The target is the histone acetyltransferase HPA2 from Myxococcaceae: MANTTLEKGNTDYAIIVADRGSELVGYICYGPTPMTEDTFDLYWIASAPEVRGQGVGAALVSAMEGDLRRRNGRLIRVETSATEAYGPTRGFYASMKYGEEARIRDFYKVGDDLIILTKRL

The starting design is a 70-residue minibinder: MILKRYNKEEISKLSEEEQKDLFEKLLYLFEEEKVYSSKPKEVLKPEFSKYMDVLFGGKAKKFFEEVKNR

Co-folded model of the target and the binder:
Amino acid sequence: MANTTLEKGNTDYAIIVADRGSELVGYICYGPTPMTEDTFDLYWIASAPEVRGQGVGAALVSAMEGDLRRRNGRLIRVETSATEAYGPTRGFYASMKYGEEARIRDFYKVGDDLIILTKRL
Amino acid sequence: MILKRYNKEEISKLSEEEQKDLFEKLLYLFEEEKVYSSKPKEVLKPEFSKYMDVLFGGKAKKFFEEVKNR
């Protein structure tokens, strides 16, 4: 049934915020990948410098993954750059068990490849 | 530290003042170069705008102007 139209406005974007009462110290933005079944994009993570190294990023990713498992998510995608500037970011996602799925050379510009990282839930 | 999830529906149930306060905090963290950015800034900035407009039910541009004018 390739053309059955299920009209789902797939704009159920979500954030999880990390709150210390009077201030947010971080958040993670994610949402469904358009035109897919149960695939999700992790768009970005932000955190305050004073909490860096305290596991806030890992906690946010784990909470997102828990939410997505409850929603029967199958695949999480992260788009990132292959340049050295993003090495620490790629290392963080590797520590969370994300792996390289695809690479497009010179996608952002010459010398700056797109890497698609994924994790299967 | 408390983790709390929001989607568009949950944000819409906040008062407008609470929505604006939340937006301001998200923007602050985004603008302070505190993003564990997986992409170049030029890609991320339009994504932020689009994402927040959806999340805040079309009010993100209004809130941005109000925060900018404080």

The binder's opening strand pairs with the target strand spanning I15 to D19. Its second and third helices cover a largely nonpolar target surface including I15, Y27 and W44, while the loop between them reaches target E79 to S81. Every structure and binding outcome here comes from computation, with nothing measured.

Each design alters the template, meaning the best binder so far. Changed residues belong to the binder, and the partners they touch belong to the target.

## Design 1: K4P and K25Y

K4 shares a backbone hydrogen bond with target V17, and K25 rests against L24. What do proline and tyrosine do here?

Result: Predicted affinity is about the same, so the template stays. P4 keeps the backbone bond, while Y25 touches E23 and L24 and hydrogen-bonds to the S22 backbone. The extra contacts bring no evident benefit.

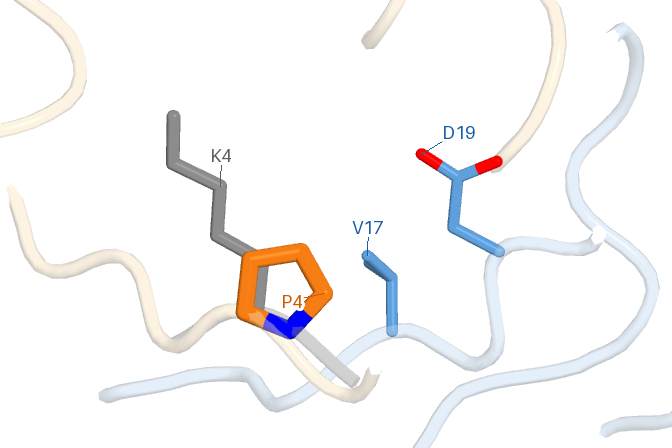
K4P near target V17 and D19, with the old side chain gray, the new one orange and target residues blue. Each close-up shows one of several predicted models, with close polar atoms joined by dashes; some don't hold up in repeat predictions, and the text doesn't count them.

## Design 2: L26M and K39H

L26 contacts target I15 and Y27. In the loop, K39 forms a salt bridge with E79 and a backbone hydrogen bond to Y86. How do methionine and histidine compare?

Result: The design is predicted to bind more weakly and is dropped. M26 keeps leucine's contacts, but H39 trades its partners for Y108, and binder S38 loses backbone bonds to T80 and S81. A disturbed loop is a plausible cause, though neither change is isolated.

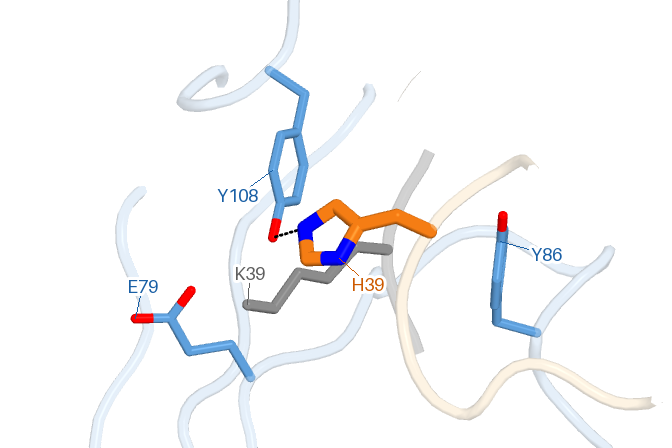
K39H with target E79, Y86 and Y108.

## Design 3: K8M and S37D

K8, in the first helix, only grazes target Y13, and the S37 backbone hydrogen-bonds to T89. Do methionine and aspartate make a difference?

Result: The predicted effect is neutral, and the template stands. Both contacts persist, probably because neither depends much on the side chain.

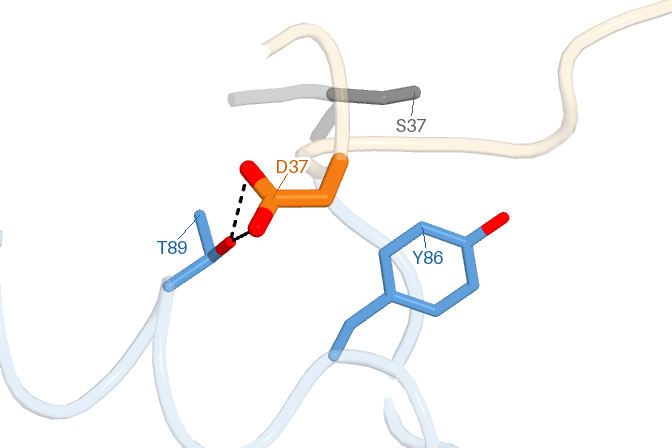
S37D with target Y86 and T89.

## Design 4: L29V and L44E

L29, in the second helix, nestles among target L24, V25, G26, Y27 and A48. L44 touches W44. What follows from shortening one and charging the other?

Result: The pair is computed to be unfavorable and is discarded. V29 keeps only Y27 of those partners, adding A46 and S47, while E44 still meets W44. Poorer filling or a charge against the aromatic ring could be responsible.

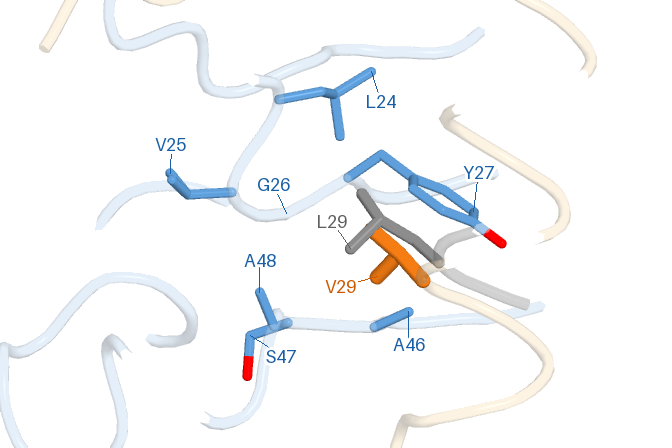
L29V with target L24 to Y27 and A46 to A48.

## Design 5: K8D and L29A

K8 skims target Y13, while L29 spans L24 to Y27 and A48. How do aspartate and alanine fare?

Result: These changes are expected to reduce affinity and are not kept. D8 stays peripheral, and A29 reaches only Y27. Together with valine, this suggests that the patch needs leucine's reach.

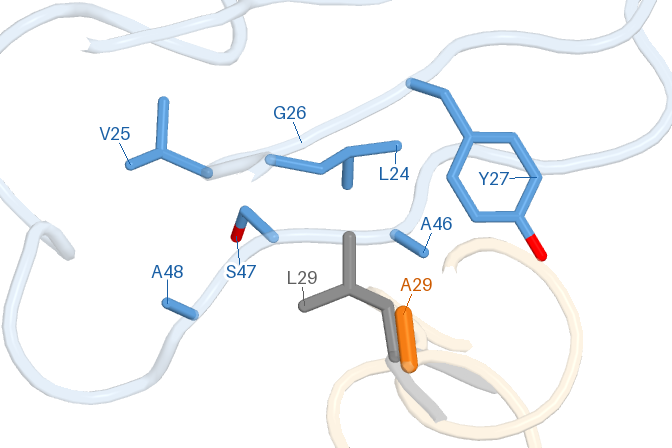
L29A with target L24 to Y27 and A46 to A48.

## Design 6: L3R and F48K

L3, on the strand, lies against target A18 and A59. F48, in the third helix, meets W44. What happens when both become positively charged?

Result: The predicted effect is strongly negative, and the template stays. R3 makes only glancing contacts, K48 has no stable partner, and binder S38 loses T80 and S81. Charged side chains probably suit these nonpolar sites poorly, though their separate costs are unknown.

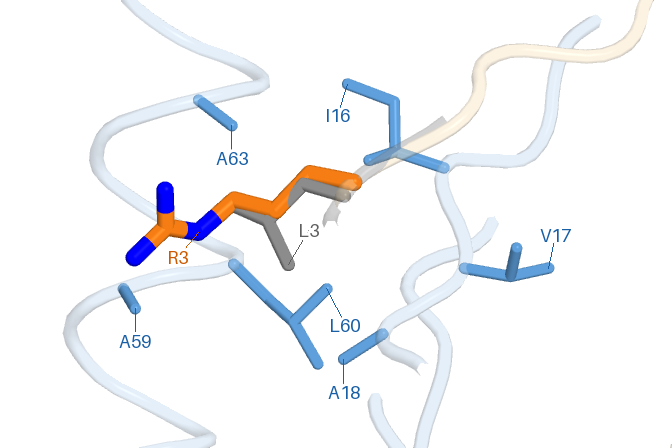
L3R with target I16 to A18, A59, L60 and A63.

## Design 7: I2S and S38N

I2 pairs its backbone with target D19, and S38 hydrogen-bonds along E79 to S81. What do serine and asparagine bring?

Result: Affinity is expected to hold steady, and neither is adopted. S2 preserves the strand pairing. N38 keeps the backbone bonds to T80 and S81 and finds new hydrogen bonds with Y93 and the Y43 backbone, perhaps offsetting the loss of E79.

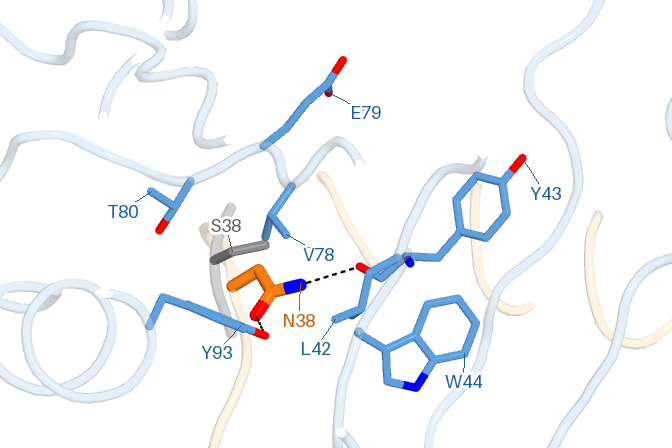
S38N with target Y43, V78, E79, T80 and Y93.

## Design 8: Y51F and L55M

In the third helix, Y51 sits among target Y13, C29, Y43 and W44, hydrogen-bonding to the A14 and Y30 backbones. L55 touches I15. What comes of removing the hydroxyl and introducing methionine?

Result: The design is predicted to bind more tightly and becomes the template. F51 gives up the hydrogen bonds but adds I15, M55 spreads across Y13 to I15, and binder M52 also reaches I15. Better nonpolar packing is the likely reason, and either change may contribute.

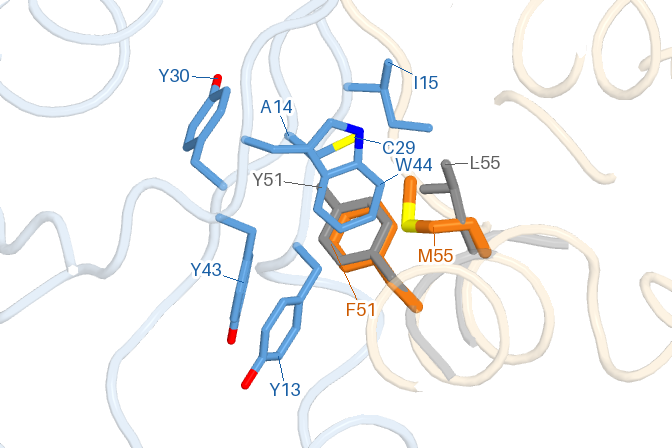
Y51F and L55M with target Y13 to I15, C29, Y30, Y43 and W44.

## Design 9: R5S and L22M

R5 touches target A14 and I16 and forms a salt bridge with D67, close to the positive R71. L22 brushes V17 and L24. How do serine and methionine compare?

Result: The pair is computed to be neutral, leaving the template in place. Both new residues make only faint contact. Losing the bridge may be balanced by less repulsion from R71 and a new bridge from binder K4 to D19.

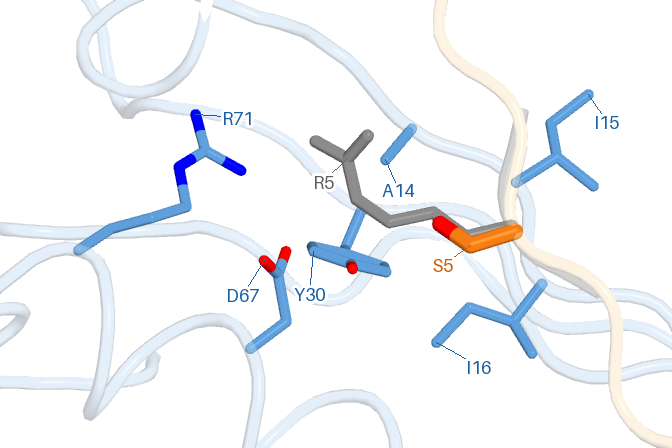
R5S with target A14 to I16, D67 and R71.

## Design 10: Y6W and K8L

Y6 pairs its backbone with target I15 and leans on V17, while K8 grazes Y13. Do a larger ring and a leucine matter?

Result: Predicted binding hardly moves, so the template stays. W6 repeats tyrosine's contacts and L8 remains marginal, which probably explains the tolerance.

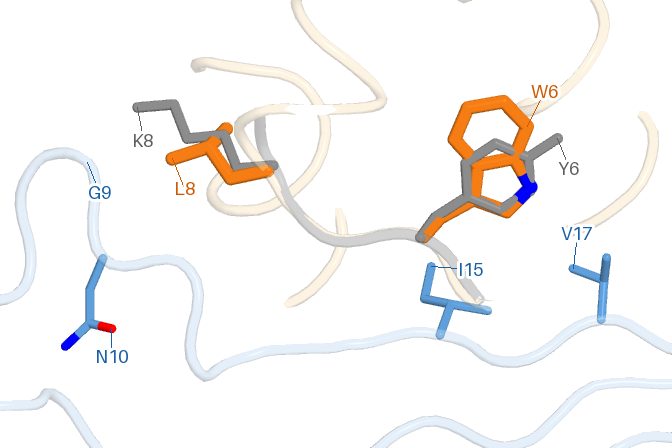
Y6W and K8L with target G9, N10, I15 and V17.

## Design 11: K34Q and F48I

K34, in the loop, lies near the like charge of target R52, and F48 meets W44. What is the effect of glutamine and isoleucine?

Result: The predicted effect is negative, and both are dropped. Q34 has no lasting contact. I48 still touches W44, but binder F30 loses W44 and binder L26 loses I15. Phenylalanine's ring may support the surrounding packing.

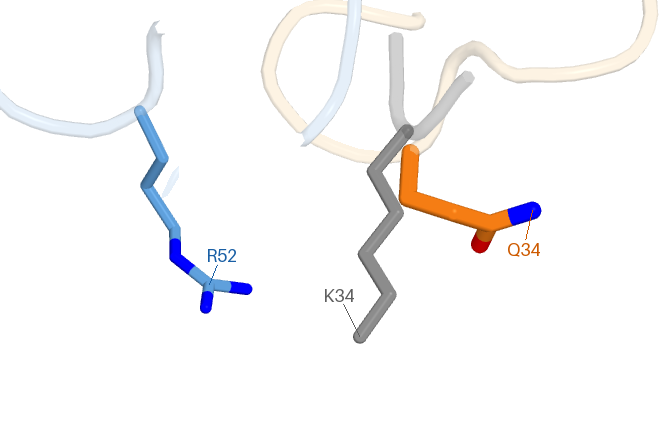
K34Q with target R52.

## Design 12: K25E and E47A

K25 rests against target L24, and E47 lightly touches Y43 and W44. What if one charge is reversed and the other removed?

Result: Expected affinity is essentially unchanged, as is the template. E25 adds a hydrogen bond to the L24 backbone, and A47 skims W44. Binder K39 loses its bridge to E79, suggesting that this bridge is dispensable or compensated.

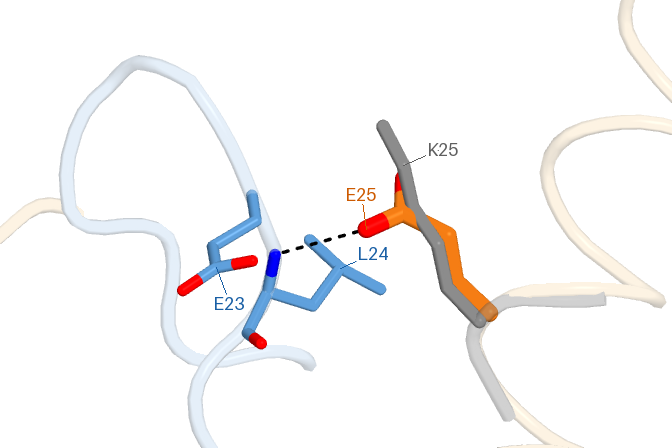
K25E with target E23 and L24.

## Design 13: K50Y and M55W

K50 has no regular partner, while M55 covers target Y13 to I15. How do aromatic residues fare here?

Result: The design is predicted to bind more weakly and is set aside. Y50 finds no partner either. W55 touches I15 and C29 and hydrogen-bonds to the Y13 backbone, but binder L26 loses its bond to Y27 and binder F30 loses W44. Tryptophan's bulk may displace the second helix.

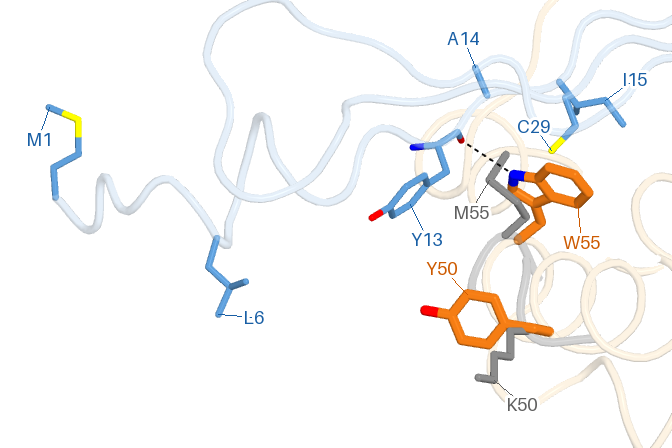
M55W and K50Y with target Y13 to I15 and C29.

## Design 14: K4I and R5F

K4 pairs its backbone with target V17, and R5 contacts A14, I16 and D67. What does a more hydrophobic strand do?

Result: The computed effect is neutral, and the template holds. I4 keeps the pairing, while F5 retains only A14. These positions seem to rely mainly on the backbone.

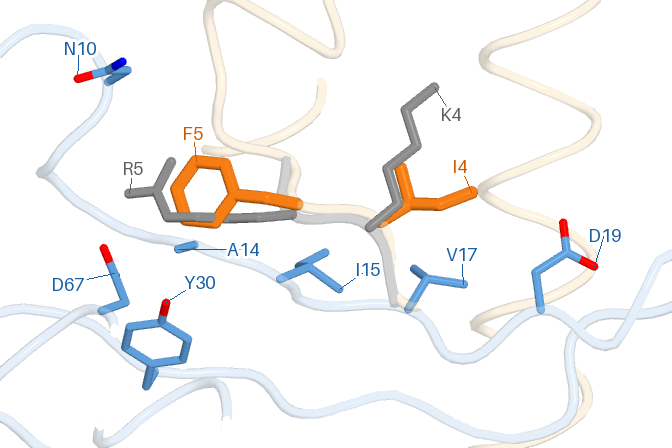
R5F and K4I with target A14, I15, V17, D19 and D67.

## Design 15: E33D and V35D

In the loop, E33 lacks a stable partner, and the V35 backbone hydrogen-bonds to target T89. What happens with aspartate at both?

Result: The changes are expected to enhance affinity, and both enter the template. D33 touches A46 and hydrogen-bonds to the side chain and backbone of S47, while D35 forms a salt bridge with R52. Short acidic side chains appear to complement this polar, positive patch, though their contributions cannot be separated.

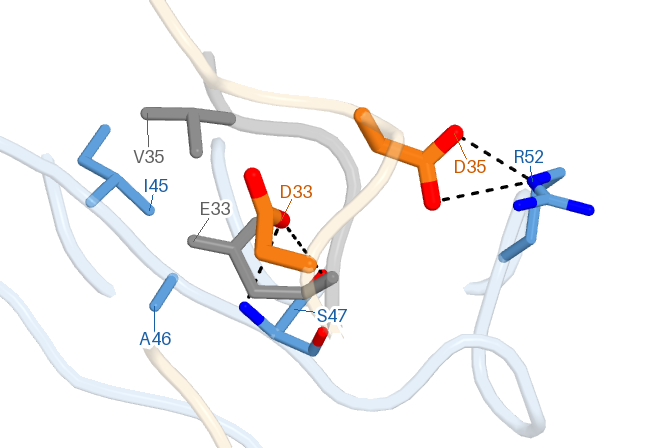
V35D and E33D with target I45 to S47 and R52, the old binder overlaid on the new pose.

## Design 16: M1Q and M52W

M1 touches target A18, and M52 lies against I15 and Y27. How do glutamine and tryptophan compare?

Result: This pair is computed to be unfavorable and is not kept. Q1 adds a hydrogen bond to R20, W52 exchanges I15 for W44, and binder D33 loses a bond to S47. The large ring may fit less well than flexible methionine, although Q1 could also contribute.

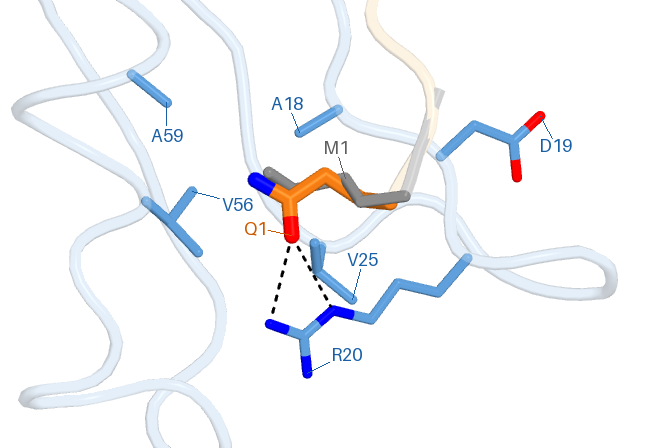
M1Q with target A18 to R20, V25, V56 and A59.

## Design 17: R5M and K39V

R5 touches target A14 and I16 and bridges to D67. K39 engages E79, Y86 and Y108. What follows when both become nonpolar?

Result: The design is predicted to bind far more weakly and is discarded. M5 contacts I16 and D67, V39 merely grazes Y86, and binder D33 loses its bond to the S47 backbone. Since position 5 tolerates serine and phenylalanine, K39V is the likelier cause.

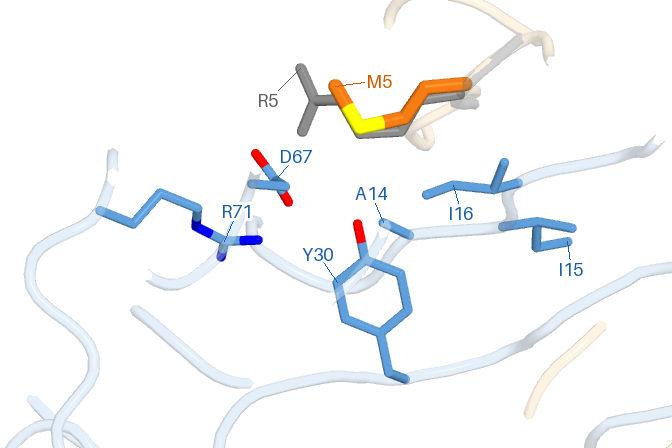
R5M with target A14 to I16, D67 and R71.

## What this target wants

The best design carries E33D, V35D, Y51F and L55M and is predicted to bind more tightly than the start, with a confidently modelled interface: MILKRYNKEEISKLSEEEQKDLFEKLLYLFEEDKDYSSKPKEVLKPEFSKFMDVMFGGKAKKFFEEVKNR

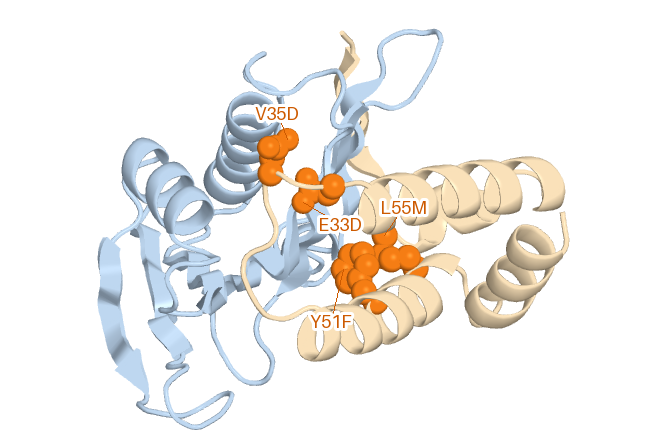
The final complex, with the target pale blue, the binder pale orange and side chains that differ from the start as orange spheres.

The predictions favor a closely fitted nonpolar face on the binder: L3 against target A18 and A59, L29 across L24 to Y27, aromatic F48 against W44, and F51, M52 and M55 around I15. In the binder's loop, they favor short acids at 33 and 35 facing target S47 and R52, backbone bonds from position 38 to T80 and S81, and lysine at 39. Binder positions 2, 4 and 6 pair through their backbones and accept the other side chains tried.

The modelled outcomes argue against charging the nonpolar face, shortening binder L29, replacing K39, or placing tryptophan at 52 or 55. Because the changes come in pairs, each single-position preference remains an inference.